Editing a minibinder against a tetracycline repressor-like domain

The target was the Tetracyclin repressor-like C-terminal group 31 domain-containing protein from Microbacterium sp. 69-10: MAGVAEWIARRELGDAGAPEITTRDEFVGALTRMIEVRSGPLAARTRARYALFLEADDDALRPLREQRTGMEAWVRSILARLGGDAAARNTTFLMAAGDGLLLHRLTVDPDAPIDDVVTRAIDAALQH

The starting design was an 89-residue minibinder: LAFSLSREELYRLFRRRRRDFDELAREVLRHQGPEKQRRLREFRDEAFDLLEEFIDDNLEKGGDPEEIARHLESLAKIALRIFLRRVRR

Computed backbone of the complex, before any changes:
Amino acid sequence: MAGVAEWIARRELGDAGAPEITTRDEFVGALTRMIEVRSGPLAARTRARYALFLEADDDALRPLREQRTGMEAWVRSILARLGGDAAARNTTFLMAAGDGLLLHRLTVDPDAPIDDVVTRAIDAALQH
Amino acid sequence: LAFSLSREELYRLFRRRRRDFDELAREVLRHQGPEKQRRLREFRDEAFDLLEEFIDDNLEKGGDPEEIARHLESLAKIALRIFLRRVRR
Repeated sequence: MAGVAEWIARRELGDAGAPEITTRDEFVGALTRMIEVRSGPLAARTRARYALFLEADDDALRPLREQRTGMEAWVRSILARLGGDAAARNTTFLMAAGDGLLLHRLTVDPDAPIDDVVTRAIDAALQH
Repeated sequence: LAFSLSREELYRLFRRRRRDFDELAREVLRHQGPEKQRRLREFRDEAFDLLEEFIDDNLEKGGDPEEIARHLESLAKIALRIFLRRVRR
């Protein structure tokens, strides 16, 4: 699933294309960068996305869910590569941790550390 | 729509909804303080950027423009509801 990685490349990395994630440290870096951007320069965009999600009825949620399903599939594929089926079962946990960190930075503390939280969440998902 | 909505017609609908929202926003924000006007205009701009992103993504995946238009209309109505609620605060 290249859609989310292509999003990151278009918005942050230019013409280089989507980075291939093959190691834990690459995964930590990618998620850290995404959270930095979405809770900093694109914070207003992230706030609008959450507002629409919270107000949408079931019909309007379908396209928003479909965008999230692509992201979720991408995360699942990386967890499976790094830690097998056991790690892949932790996809929802990692998605929730990312959303929680974004929300925390948008509402409570814009300076909350990203690296430590992402590292711990990925290690937990990989069962390290 | 009777036969099929083209990609060009879909973007025309999007631009019309954006213009309609902009006109309403000018009217309802007229008497609001400058900081509230700034925040609500920011919400409007970001919401419509997300709607355009939604259109682009779904067309790239081969989605049906008519179905995309229905979802656009629903999402635009929700954005308007949020906007008007925040004006009242």

The site was a mostly helical surface with a nonpolar middle (Ala48, Leu52, Pro63, Leu64), bordered by Arg45 and Arg49 in one direction and Glu55 in another. The binder laid its second helix along the arginines and its third toward Glu55. All structures and binding outcomes here were predictions from modeled complexes, not measurements. Each step was compared with the working design, meaning the best one up to that point.

Step 1 was E60Q, at a glutamate in the binder's second helix that had no steady contact with the target. According to the model, binding stayed about the same. Gln60 found no partner either, so the charge there seemed to matter little. The edit was not kept.

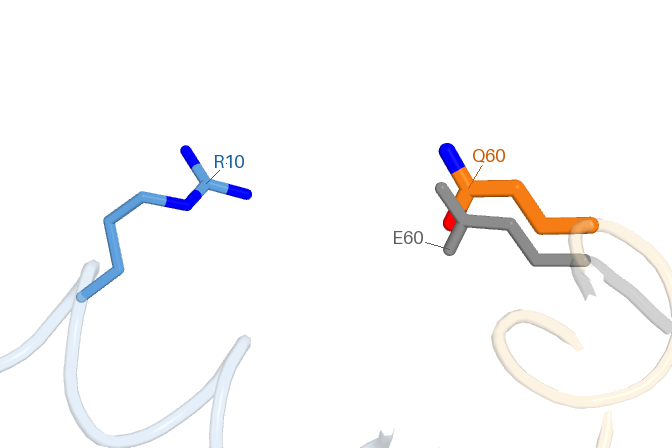
E60Q near target Arg10, with the old side chain in gray, the new one in orange and target residues in blue. These views use one predicted model apiece and draw its polar contacts as dashes; only those that persist from model to model count as bonds in the text.

Step 2 was F43W, enlarging a second-helix ring that rested on target Ala48. This was a large predicted regression from the working design. The complex could not be modeled reliably, so there were no new contacts to read, but tryptophan may have been too bulky for a spot so close to the target helix.

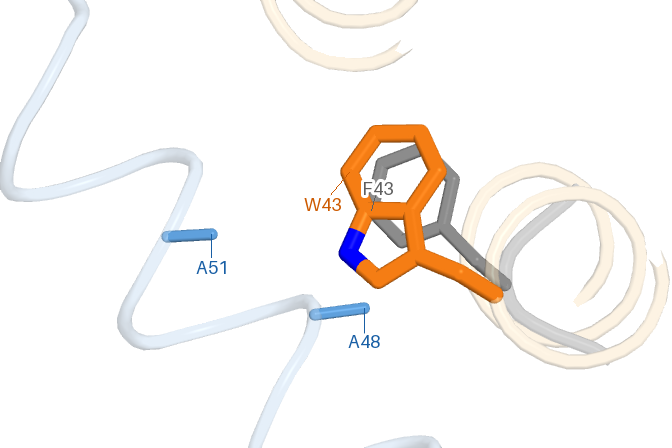
F43W with target Ala48 and Ala51.

Step 3, F43I, swapped the same ring on Ala48 for a smaller, branched side chain. Predicted binding fell sharply, again with no dependable placement of the binder. With larger and smaller hydrophobes both faring badly, the position probably needed phenylalanine's particular shape. Phe43 stayed.

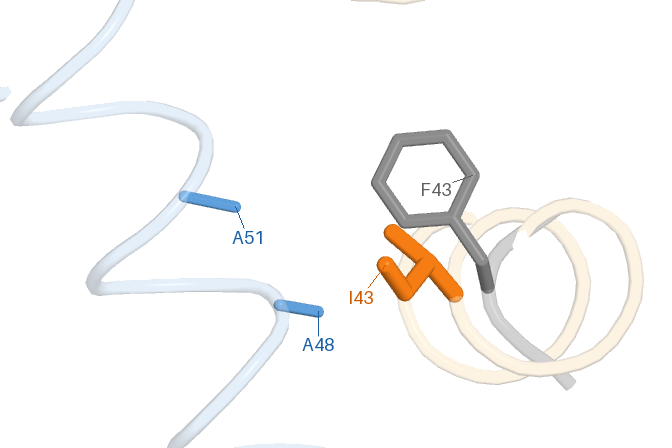
F43I with target Ala48 and Ala51.

Step 4 was E46Y. Binder Glu46, also in the second helix, lay against target Ala44 and Arg45 and formed a salt bridge with the arginine. The edit worsened binding in the model and left the arrangement uncertain. Tyrosine could not supply the negative charge, which was a plausible cause.

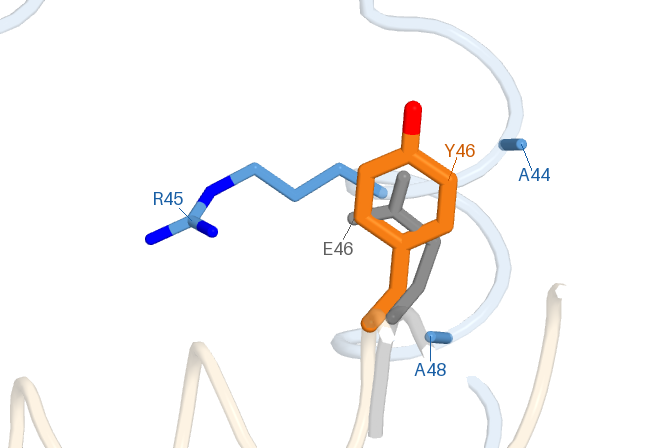
E46Y with target Ala44, Arg45 and Ala48.

Step 5 was L50M, a turn further along, where the binder's leucine touched target Arg45, Ala48 and Arg49. The model returned weaker binding. Met50 kept the arginines and reached Leu52, as did binder Ile78, but it let go of Ala48. A flexible chain was perhaps a poor trade for leucine's compact fit.

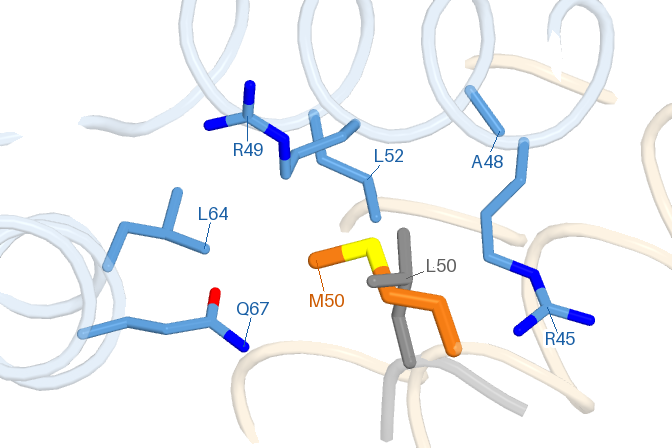
L50M with target Arg45, Ala48, Arg49, Leu52, Leu64 and Gln67.

Step 6, L50Y, put an aromatic ring in place of that leucine against Arg45, Ala48 and Arg49. Predicted binding improved, and this became the working design. Tyr50 also left Ala48, but it spanned target Arg45, Arg49, Leu52, Leu64 and Gln67, hydrogen bonding to the glutamine. Binder Glu53 gained a salt bridge to Arg38, and Ile78 met Leu52. The ring likely suited a pocket lined with leucines and arginine stems, with a polar partner at its edge.

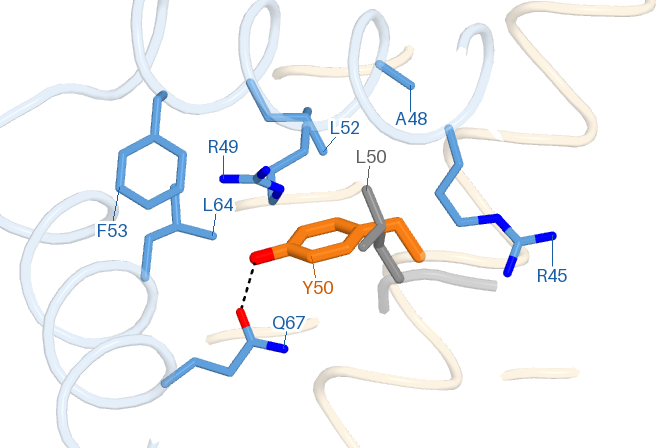
L50Y with target residues including Arg45, Arg49, Leu52, Leu64 and Gln67.

Step 7 was Y50K, replacing the tyrosine that stretched from the target's arginines to Gln67. According to the model, binding decreased greatly, and no convincing complex emerged. Lysine would have brought a positive charge beside Arg45 and Arg49 while removing the ring's packing. Tyr50 stayed.

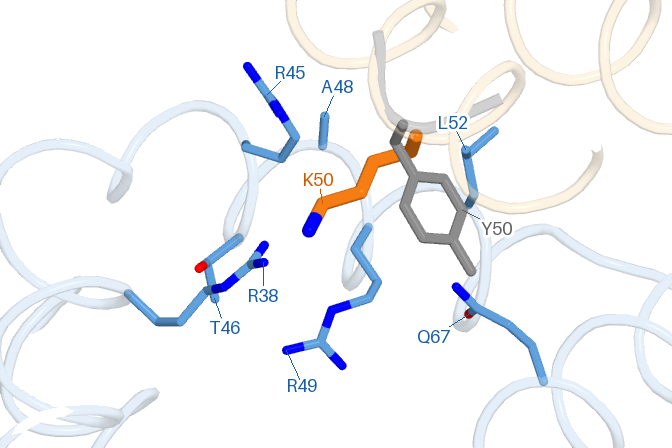
Y50K laid onto the earlier design's pose, with target residues including Arg45, Arg49, Leu52 and Gln67.

Step 8 combined E60A and I82W. Binder Glu60 had no regular partner, while Ile82, in the third helix, sat against target Ala51, Leu52 and Glu55. The pair fell far behind the working design in predicted binding, with no trustworthy structure. Crowding by tryptophan was my main suspect, given the neutral result at position 60 earlier, but neither edit was tested alone.

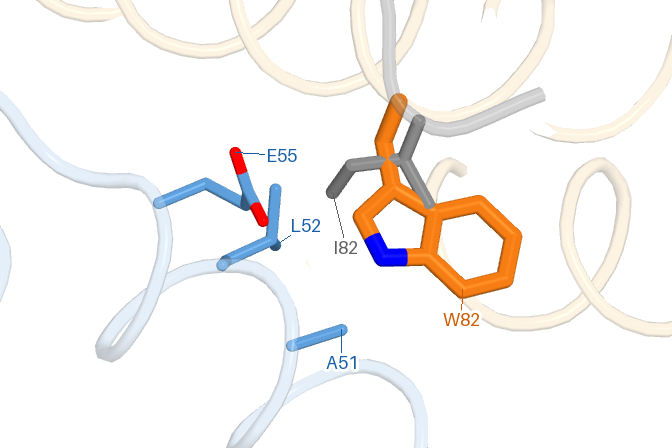
I82W with target Ala51, Leu52 and Glu55.

Step 9 combined D49S and E53I in the second helix. Binder Asp49 formed a salt bridge with target Arg45, and Glu53 with both Arg38 and Arg45. The predicted change was a large loss. Ser49 only grazed Arg45, Ile53 only grazed Arg45 and Gln67, and binder Asp57 lost its hydrogen bond to Gln67. Removing both acids probably left the arginines poorly compensated, though the blame could not be divided.

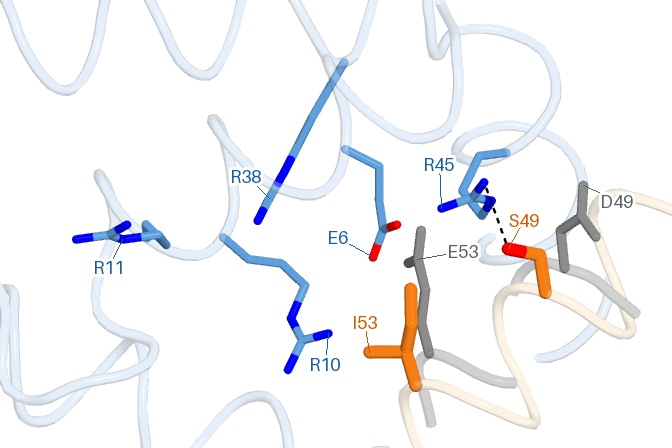
E53I and D49S with target residues including Arg38 and Arg45.

Step 10 combined A79Q and R81Q in the third helix. Binder Ala79 just brushed target Leu52, and Arg81 hydrogen bonded to the backbone of Glu55. Together they made modeled binding much worse, and the binder's position became unclear. Glutamine might have crowded Leu52 at position 79, failed to replace the arginine's bond at 81, or both.

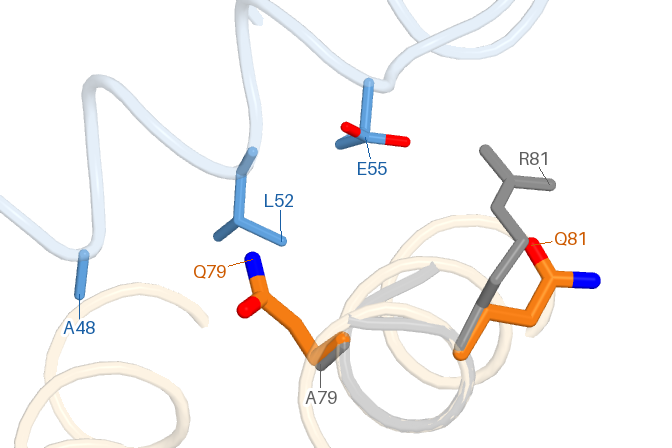
A79Q and R81Q laid onto the earlier design's pose, with target Ala48, Leu52 and Glu55.

Step 11 was E53D, shortening the binder acid that bridged target Arg38 and Arg45. The model returned severely impaired binding. Asp53 still paired with Arg45, but took up Arg11 in place of Arg38. Charge alone was evidently not enough, and glutamate's reach may have mattered, although the contacts did not explain so large a drop.

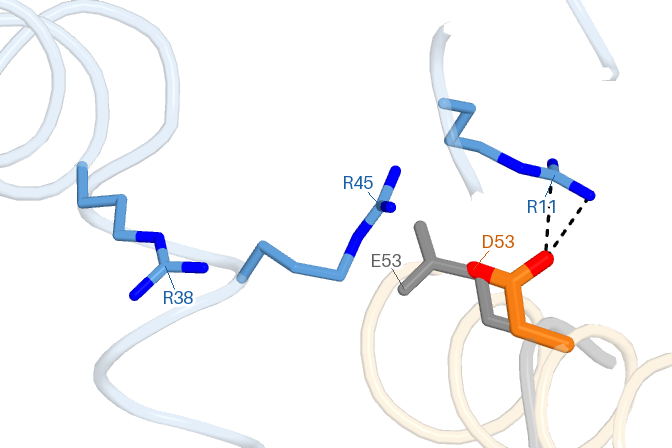
E53D with target Arg11, Arg38 and Arg45.

Step 12 was A79W, at the binder alanine in faint contact with target Leu52. It hurt predicted binding badly and gave no reliable complex. Like the glutamine result, this suggested that the light contact concealed very little spare room. Ala79 stayed.

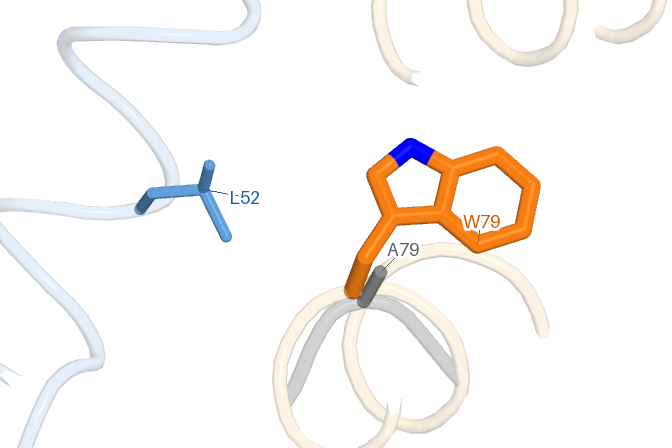
A79W with target Leu52.

Step 13 was H71D, at a third-helix histidine resting on target Pro63. According to the model, binding increased, and the edit joined Tyr50 in the working design. Asp71 kept the proline contact and added a salt bridge to Arg62. The gain likely came from pairing a charge the histidine had left unused.

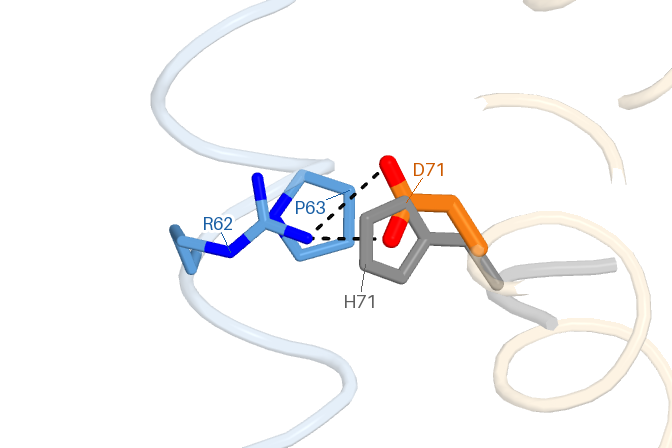
H71D with target Arg62 and Pro63.

Step 14 combined E46D and R85E. Binder Glu46 touched target Ala44 and paired with Arg45, while Arg85, in the third helix, paired with Glu55. This was a major predicted setback. Asp46 reached only Ala44, and Glu85 put a like charge next to Glu55. Binder Ser74 picked up Asp59, but Glu42 came off Ala44, Phe43 off Ala48 and Tyr50 off Arg45. Breaking salt bridges on both helices seemed to loosen the wider interface, with neither edit isolated.

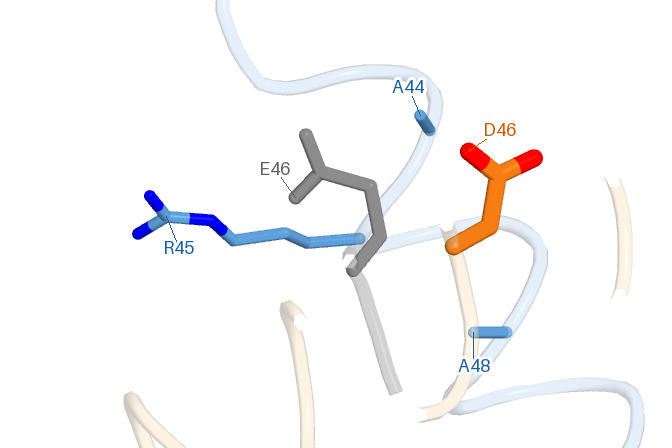
E46D with target Ala44, Arg45 and Ala48.

Step 15 combined D49E and D71E, lengthening the binder acids paired with target Arg45 and Arg62, respectively. Predicted binding went down. Glu49 held the same contacts as before, whereas Glu71 stayed on Pro63 but lost Arg62 and lay near the target's negatively charged Glu66. That pointed to position 71 as the likelier problem, without proving it.

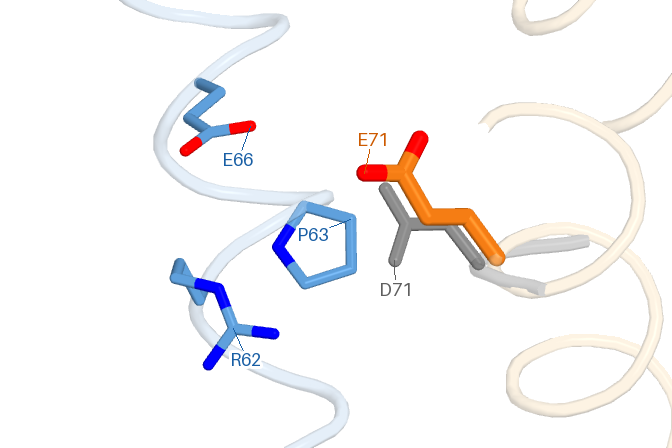
D71E with target Arg62, Pro63 and Glu66.

Step 16 combined D49A and I78T. Binder Asp49 had its salt bridge to target Arg45, and Ile78, in the third helix, touched Leu52, Glu55, Ala56 and Ala60. The pair improved modeled binding, and both entered the working design. Ala49 still leaned on Arg45, and Thr78 kept only Leu52 and Glu55. Binder Ser74 gained contact with Asp59, while Lys61 lost a hydrogen bond to the backbone of Glu66.

These mostly reduced contacts did not explain the gain, and neither edit could claim it alone. Alanine may have steadied the helix while Glu46 and Glu53 took care of Arg45, or the smaller threonine may have let the third helix settle.

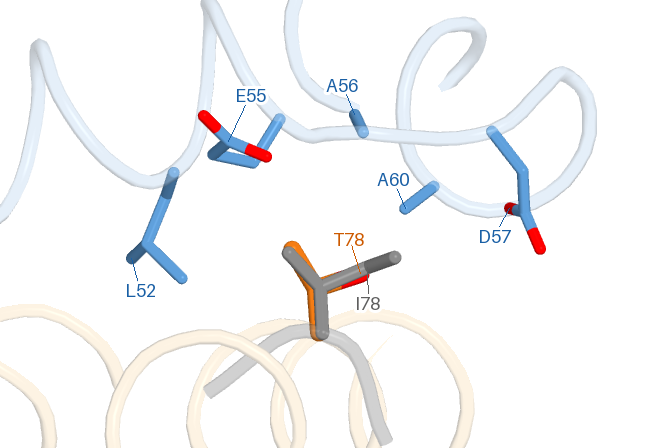
I78T with target Leu52, Glu55, Ala56, Asp57 and Ala60.

Step 17 combined E46A and R85G, at the binder residues paired with target Arg45 and Glu55. The model returned far weaker binding and no credible arrangement. Both salt bridges were necessarily gone, and glycine may also have frayed the helix end. As in step 14, the two positions' contributions could not be separated.

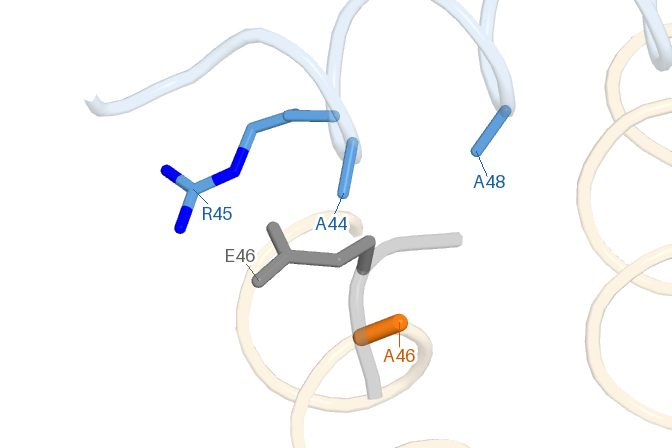
E46A laid onto the earlier design's pose, with target Ala44, Arg45 and Ala48.

Step 18 combined Y50I and S74A. Binder Tyr50 touched target Arg45, Arg49, Leu52, Leu64 and Gln67, and Ser74, in the third helix, touched Asp59 and Ala60. Predicted binding hardly moved, so the working design stood. Ile50 gave up Leu64 and Gln67 but regained Ala48, and Ala74 kept the serine's contacts. Binder Leu75 gained Pro63, while Glu53 lost Arg38. Tyrosine's hydrogen bond thus looked dispensable here, though S74A could have masked a cost.

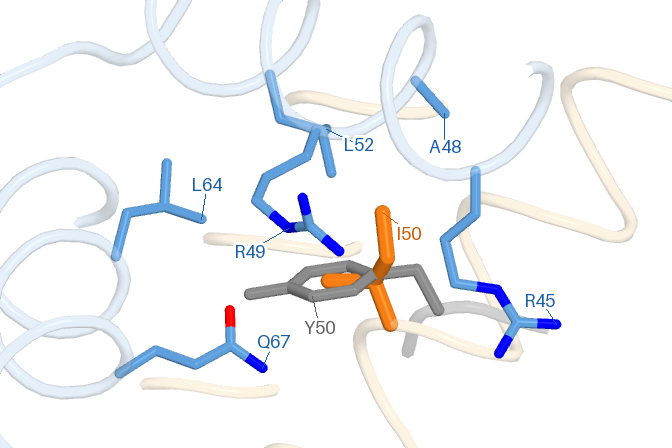
Y50I with target Arg45, Ala48, Arg49, Leu52, Leu64 and Gln67.

The best design overall came from step 16 and carried D49A, L50Y, H71D and I78T. It had a confidently modeled interface and far better predicted binding than the start. Its sequence was: LAFSLSREELYRLFRRRRRDFDELAREVLRHQGPEKQRRLREFRDEAFAYLEEFIDDNLEKGGDPEEIARDLESLAKTALRIFLRRVRR

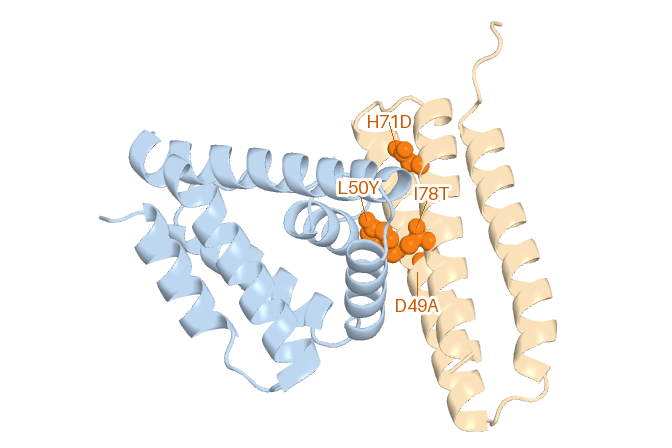
The whole final complex, with the target in pale blue, the binder in pale orange and the side chains that differ from the start as orange spheres.

For this target, the predictions favored a closely fitted nonpolar center. On the binder, that meant phenylalanine at 43 against target Ala48 and tyrosine at 50 reaching Leu52, Leu64 and Gln67, with isoleucine comparable when accompanied by Ala74. The best design also kept Phe54, Leu75 and Ile82 on the nonpolar surface, a small Ala79, and Ala49 together with Thr78.

Around that center, the predictions favored complementary charges of suitable length: binder Glu46 for target Arg45, Glu53 for Arg38 and Arg45, Asp71 for Arg62 despite nearby Glu66, and Arg81 and Arg85 for the backbone and side chain of Glu55. In the final model, binder Asp56 and Glu60 also paired with target Arg11 and Arg10, though no step showed that these bridges helped.

The single edits that the predictions disfavored were tryptophan or isoleucine at 43, tyrosine at 46, methionine or lysine at 50, aspartate at 53 and tryptophan at 79. On the weaker evidence of paired edits, they also argued against bulk at 82, a longer acid at 71, and giving up the salt bridges at 46 and 85 together.